The starting design was a 64-residue minibinder modelled against an Hpt domain-containing protein from Lachnospiraceae. All structures and binding outcomes described here were computed, and none was measured.

Target sequence: MTQQDKDLLEQNGFDVQGALHRFINNDTLYQQCLNKFLDDASYGQLQEAMKQGDCQAAFREAHTMKGFVSNLGMMELYEAVSAVVEILRTGNMEVSQQMQILDEIYAKDRKILEEIKSHTI

Starting binder sequence: SIELIVTLRVRQPDGDIASEKIIATKDDNGDITVTVIPTSSPIDEYDEPAVDKMVEIFIDILRQ

Structure prediction before any mutation:
């Protein structure tokens, strides 16, 4: 992971220094975990649970996503998913506005992470 | 032998920080072991899925 990659992430709301501190400055492991985020099923399963009206499953998937993105330093996505988690925690599925914000940030973050992944090939 | 380490930190809604250290190793025989070391501020039940997710990722990385 280059310094330019780290700068791009930080310019886009990632707390790279906080994340690397948690990973004991292991840049390779941090990037491997970011790449695994691209393959992670939690977002797709959250979307499916919302479509099915399954609040308990939606909460479970959103809560998993919250903790995962937090530790990767994805702070914008963390805040968006946290808002969804807190509403779902009460059994309320009226989260369409929060999900729209989450979807926009998720798409932005995927694009950035896919670009950085291409730099290591 | 390969060793992966992270200290997960989760900020609770009340502002407290829960953390656990995850250590995953793959020895020269290809055996994978995962150790989760609790801290003085254990992760609550709502953040346990984040620990499980990171353990799955470390195992997946080591199996590559």
């Amino acid at each position: 992971m280059t310094q330019q990659d780290k700068d791009l992430l930080e310019q886009n709301g990632f707390d790279v220094q906080g994340a690397l501190h948690r990973f004991i400055n292991n840049d390779t492991l941090y990037q491997q975990c970011l790449n695994k985020f691209l393959d992670d099923a939690s977002y797709g399963q959250l979307q499916e649970a919302m479509k099915q009206g399954d609040c308990q499953a939606a909460f479970r998937e959103a809560h998993t996503m919250k903790g995962f993105v937090s530790n990767l330093g994805m702070m914008e996505l963390y805040e968006a998913v946290s808002a969804v988690v807190e509403i779902l925690r009460t059994g309320n599925m009226e989260v369409s506005q929060q999900m729209q914000i989450l979807d926009e940030i998720y798409a932005k973050d995927r694009k950035i992470l896919e670009e950085i992944k291409s730099h290591t090939i | 032998s390969i060793e992966l380490i992270v200290t997960l930190r989760v900020r609770q809604p009340d502002g407290d920080i829960a953390s656990e250290k995850i250590i995953a190793t793959k020895d020269d025989n290809g055996d994978i072991t995962v150790t989760v070391i609790p801290t003085s501020s254990p992760i609550d039940e709502y953040d346990e899925p984040a620990v499980d997710k990171m353990v799955e990722i470390f195992i997946d990385i080591l199996r590559q």

The binder met a mostly helical site through its first strand, its helix and the loop preceding that helix. Strand residues L4 to R9 lay against target R22, F23, I24, L29 and N71. In the loop, binder Y46 and D47 hydrogen-bonded to target H63. Along the helix, P49, A50, K53, M54, I57, F58 and I61 covered a surface that included target F23, L29, Q32, K36, D40, T64, G67 and F68. Each replacement was made on, and compared with, the best design so far, termed the reference.

## Design 1: I57T

The binder bearing I57T was predicted to fall far short of the reference. In the binder helix, I57 had packed against target F68 and K36. The variant could not be placed reliably, so its contacts are unknown. Threonine is smaller and more polar than isoleucine, and probably covered the aromatic ring less well.

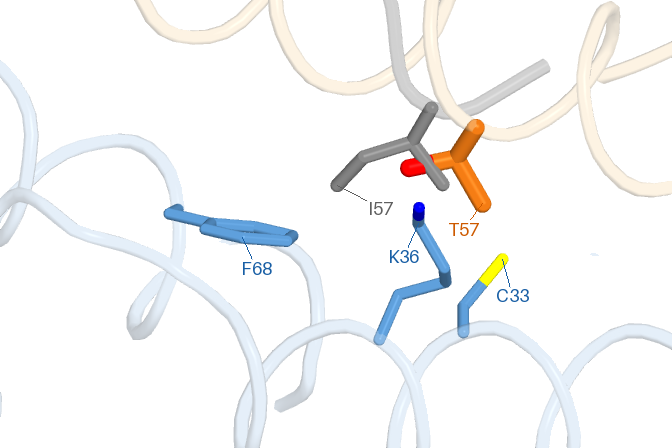
I57T near target C33, K36 and F68, with the old side chain in gray, the new one in orange and target residues in blue. Only one of the repeated predictions is pictured each time, with dashes for its possible hydrogen bonds; some don't hold up in repeat predictions, and the text doesn't count them.

## Design 2: K53E

Against the target, the K53E variant performed far worse than the reference in the model. Helix residue K53 had formed a salt bridge with target D40 while resting against T64 and F68. No dependable pose emerged with glutamate, which presumably turned the attraction to D40 into repulsion.

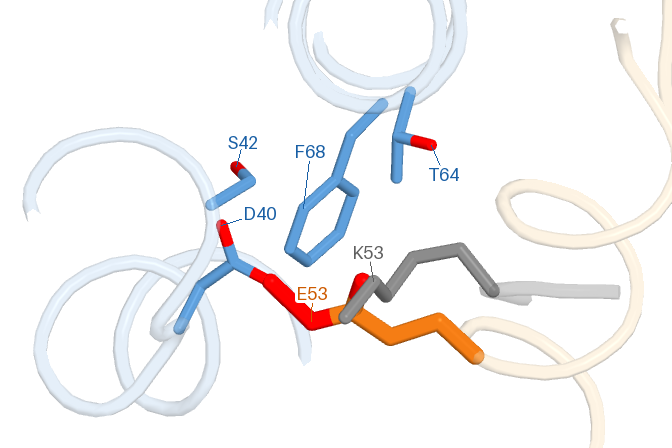
K53E with target D40, S42, T64 and F68.

## Design 3: D60R

Modelling suggested that, upon D60R, the binder lost much of its affinity. D60, on the helix, had only grazed target K36, and the variant's placement was uncertain. A positive charge near that lysine may be unfavorable, although so light a contact does not readily explain so large a loss.

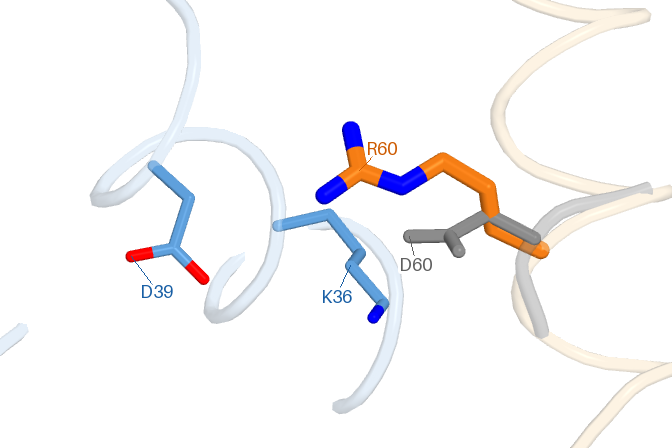
D60R with target K36 and D39.

## Design 4: F58P

With F58P applied, binding was expected to weaken sharply. The ring of binder F58 had lain against target F23 and L29, and no convincing complex was obtained without it. Proline both removes that hydrophobic surface and lacks the backbone NH needed within a helix, so either effect could have contributed.

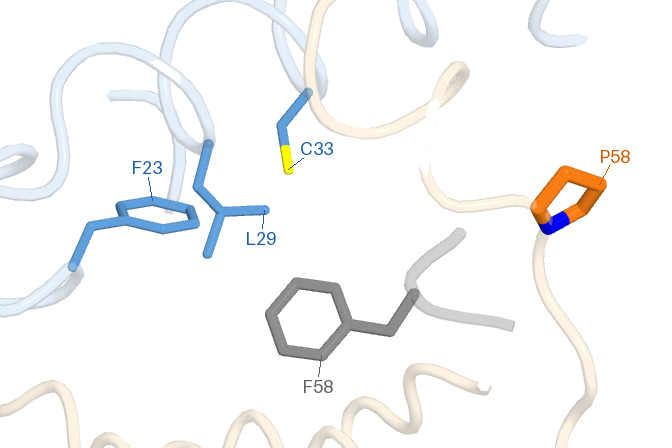
F58P laid onto the earlier design's pose, with target F23, L29 and C33.

## Design 5: I61V

The I61V variant was computed to bind far less strongly than the reference. I61, late in the binder helix, had packed against target Q32; the variant had no well-defined pose. Valine is just one carbon smaller, which suggests that reach mattered here, though the contacts alone do not account for the size of the drop.

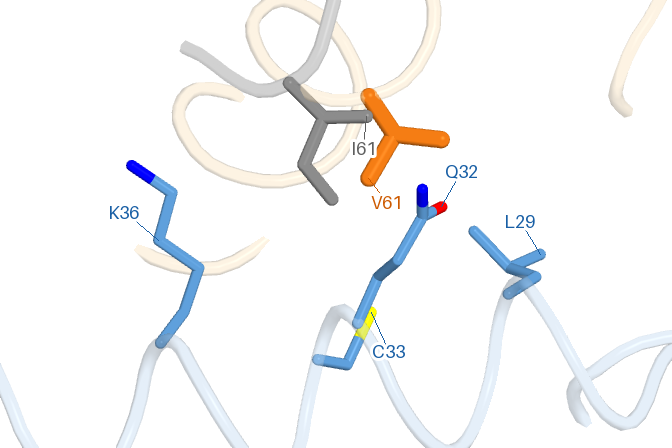
I61V with target L29, Q32, C33 and K36.

## Design 6: R11K

With R11K in place, predicted binding was about the same, and the reference was kept. Arginine and lysine at this strand position both just brushed target Y78. Exchanging two long, positive side chains at the rim of the interface apparently changed little.

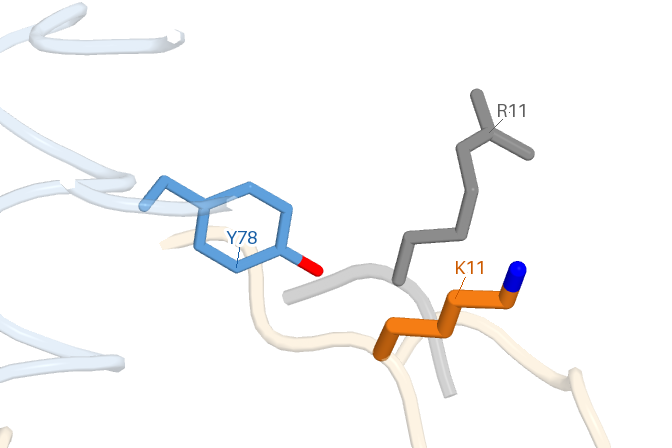
R11K with target Y78.

## Design 7: F58A

The binder bearing F58A underperformed the reference by a wide predicted margin and could not be positioned with confidence. Alanine suits a helix, but its methyl group cannot fill the space that phenylalanine occupied against target F23 and L29. Losing hydrophobic bulk therefore seemed sufficient to undermine the interface, even without a helix-breaking residue.

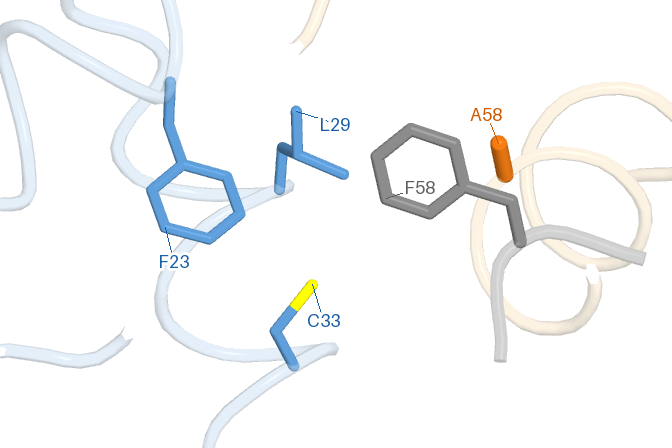
F58A with target F23, L29 and C33.

## Design 8: Q64R

The Q64R variant performed worse than the reference in the model. Q64, the binder's last residue, had made only marginal contact with target K36, and the variant's pose was unresolved. As with D60R, added positive charge near K36 is a possible cause, but no modelled contact confirmed it. The starting design remained the reference.

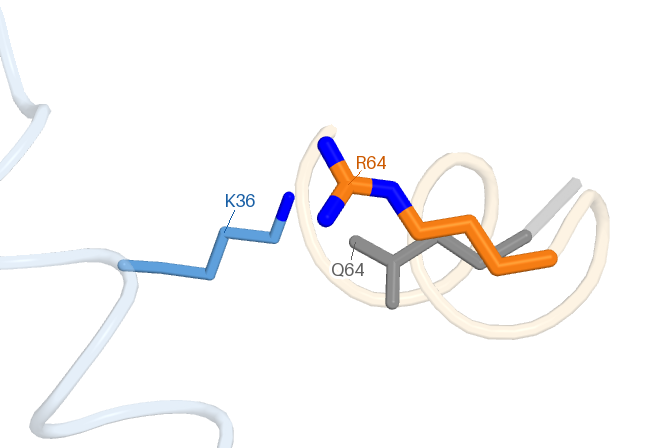
Q64R with target K36.

## Design 9: T7I

Modelling suggested that, upon T7I, the binder gained substantially in affinity, and this design became the reference. T7, in the first strand, had formed a backbone-to-backbone hydrogen bond with target R22. Isoleucine kept that bond and added packing against I24 in a target loop. Both residues are beta-branched and suit a strand, so the gain probably came from offering I24 a larger, nonpolar partner.

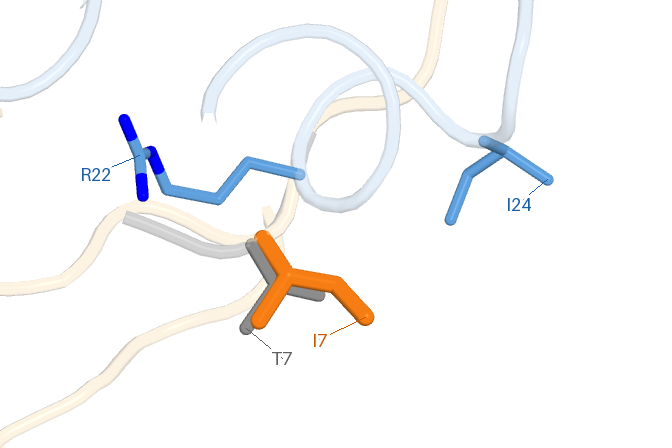
T7I with target R22 and I24.

## Design 10: R9E

With R9E applied, binding was expected to strengthen, and the replacement was carried forward alongside T7I. On the strand, binder R9 had packed against target R22, bringing two positive charges together. Glutamate preserved that packing and the backbone hydrogen bond to target N71, and formed a salt bridge with R22. The benefit could have reflected relief of repulsion, the new attraction, or both.

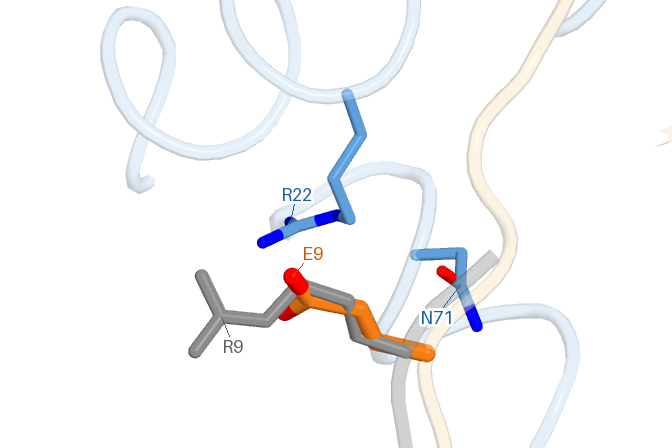
R9E with target R22 and N71.

## Design 11: I5T

The I5T variant was computed to bind about as strongly as the reference and was not adopted. Threonine packed against target I24, as isoleucine had. This strand position seemed to accept a smaller, more polar residue, perhaps because binder I7 now also covered I24.

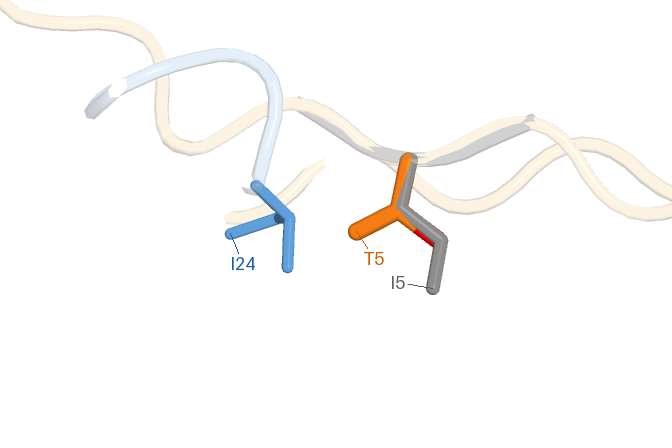
I5T with target I24.

## Design 12: A50L

With A50L in place, predicted binding improved, giving a new reference, T7I/R9E/A50L. Early in the binder helix, alanine had rested on target G67; leucine reached F68 as well. Glycine has no side chain, so a larger residue plausibly filled room left open above it. Elsewhere, binder K53 gained a hydrogen bond to target S42, while I57 and F58 lost contact with target C33, and I61 with K36. The improvement may thus have involved a small shift of the helix.

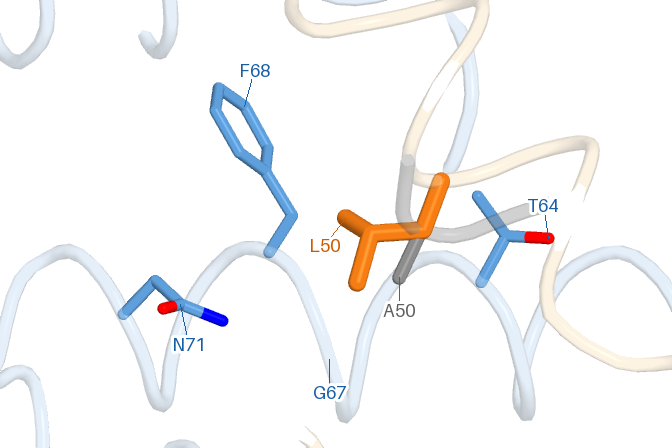
A50L with target T64, G67, F68 and N71.

## Design 13: I5S

The binder bearing I5S was predicted to perform like the reference, which was retained. Serine gave up the close packing of isoleucine against target I24 and only skimmed F23, I24 and L29. Together with I5T, this suggested that side chain 5 contributed little once I7 was present.

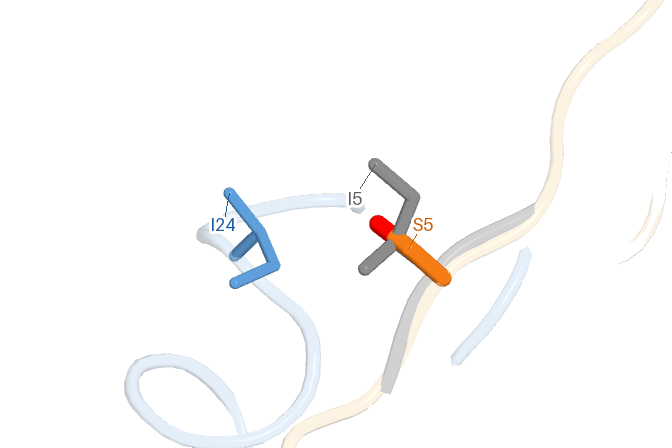
I5S with target I24.

## Design 14: L50K

Against the target, the L50K variant was on par with the reference in the model, and leucine was kept. Lysine still lay over target G67 but touched H63 in place of F68. Binder Y46 gained hydrogen bonds to target H63 and R89, and F58 regained target C33, while the bond from K53 to target S42 disappeared. These changes may have offset one another, with the aliphatic stem of lysine standing in for leucine.

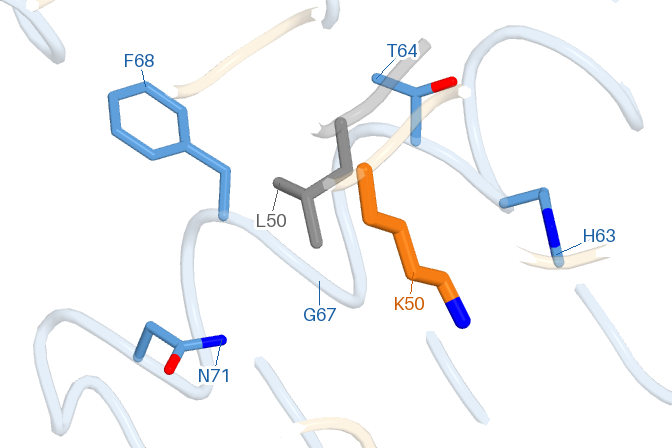
L50K with target H63, T64, G67, F68 and N71.

## Design 15: L50I

Modelling suggested that, upon L50I, the binder retained its affinity, and the reference stood. Isoleucine covered target G67 without reaching F68, while binder F58 and I61 recovered their contacts with target C33 and K36, respectively. Since leucine, lysine and isoleucine fared alike, bulk over G67 appeared to matter more than direct contact with F68.

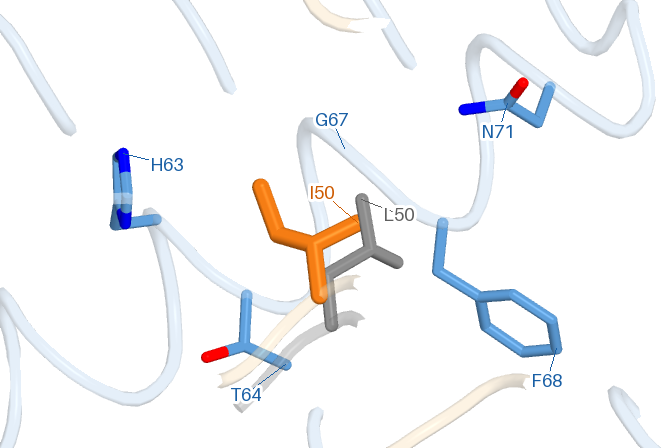
L50I with target H63, T64, G67, F68 and N71.

## Design 16: E9M

With E9M applied, binding was expected to remain about the same, so glutamate stayed. Methionine lost the salt bridge with target R22 but kept the packing against it and the backbone hydrogen bond to target N71. That a neutral side chain served equally well suggested that R9E had helped mainly by removing a positive charge next to R22.

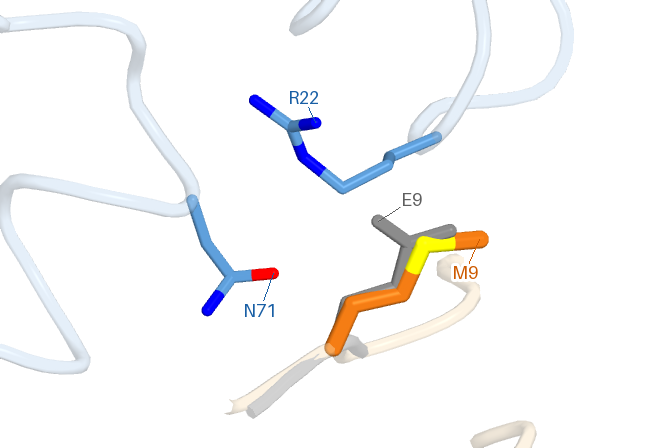
E9M with target R22 and N71.

## Design 17: F58L

The F58L variant was computed to bind about as strongly as the reference and did not displace it. Where phenylalanine had packed against target F23 and L29, leucine made only slight contact with L29, and binder V6 also lost its packing against target R22. The thinner contacts do not explain the unchanged outcome. Leucine may preserve enough bulk to support the helix, although F58A had been tested on an earlier reference, so the two are not strictly comparable.

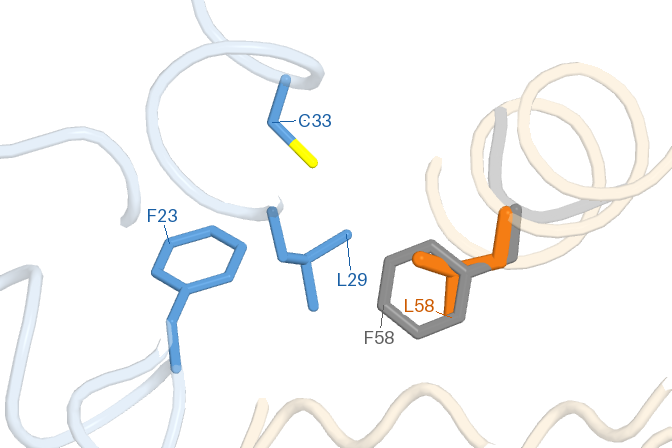
F58L with target F23, L29 and C33.

## Design 18: F58P

With F58P in place, this time on the T7I/R9E/A50L reference, predicted binding was again far weaker and no trustworthy pose was found. The accumulated replacements did not compensate for it. Given the tolerance of leucine, the cause was probably lost bulk beside target F23 and L29, distortion of the binder helix, or both.

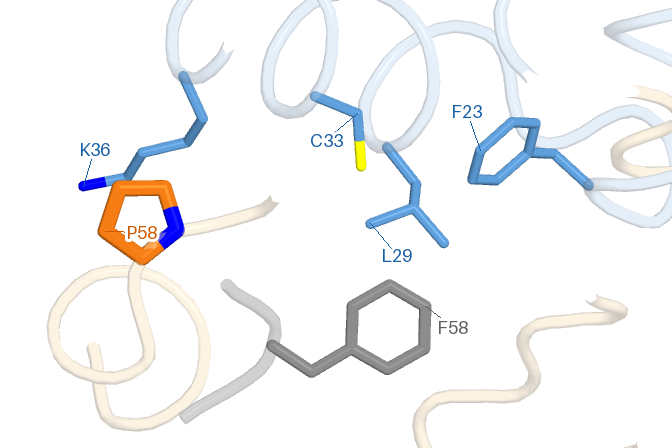
F58P laid onto the earlier design's pose, with target F23, L29, C33 and K36.

## Final design

The best design overall was T7I/R9E/A50L. It had a confidently modelled interface and was predicted to bind far better than the starting design.

Final binder sequence: SIELIVILEVRQPDGDIASEKIIATKDDNGDITVTVIPTSSPIDEYDEPLVDKMVEIFIDILRQ

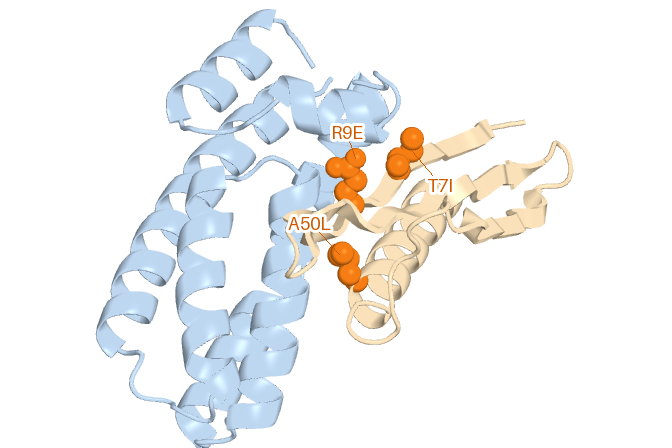
The final complex, with the target in pale blue, the binder in pale orange and the side chains that differ from the start as orange spheres.

## What the target favors

On the binder strand, the predictions favored backbone hydrogen bonds to target R22 and N71, with a hydrophobic residue such as isoleucine at position 7 to cover target I24. Position 9, beside target R22, did better with glutamate than arginine, and neutral methionine matched glutamate. Position 5 tolerated small polar residues, and position 11 accepted lysine.

On the binder helix, the predictions favored a side chain larger than alanine at position 50, over target G67; leucine, isoleucine and lysine were comparable. They also favored keeping lysine at 53 for target D40, isoleucine at 57 against target F68 and K36, a bulky hydrophobic residue at 58 near target F23 and L29, and isoleucine at 61 against target Q32. Binder L4, V6, L8, D47 and M54 also contacted the target in the final model but were never varied.

The predictions argued against a negative charge at 53, arginine at 60 or 64 near target K36, the smaller threonine at 57 or valine at 61, and alanine or proline at 58.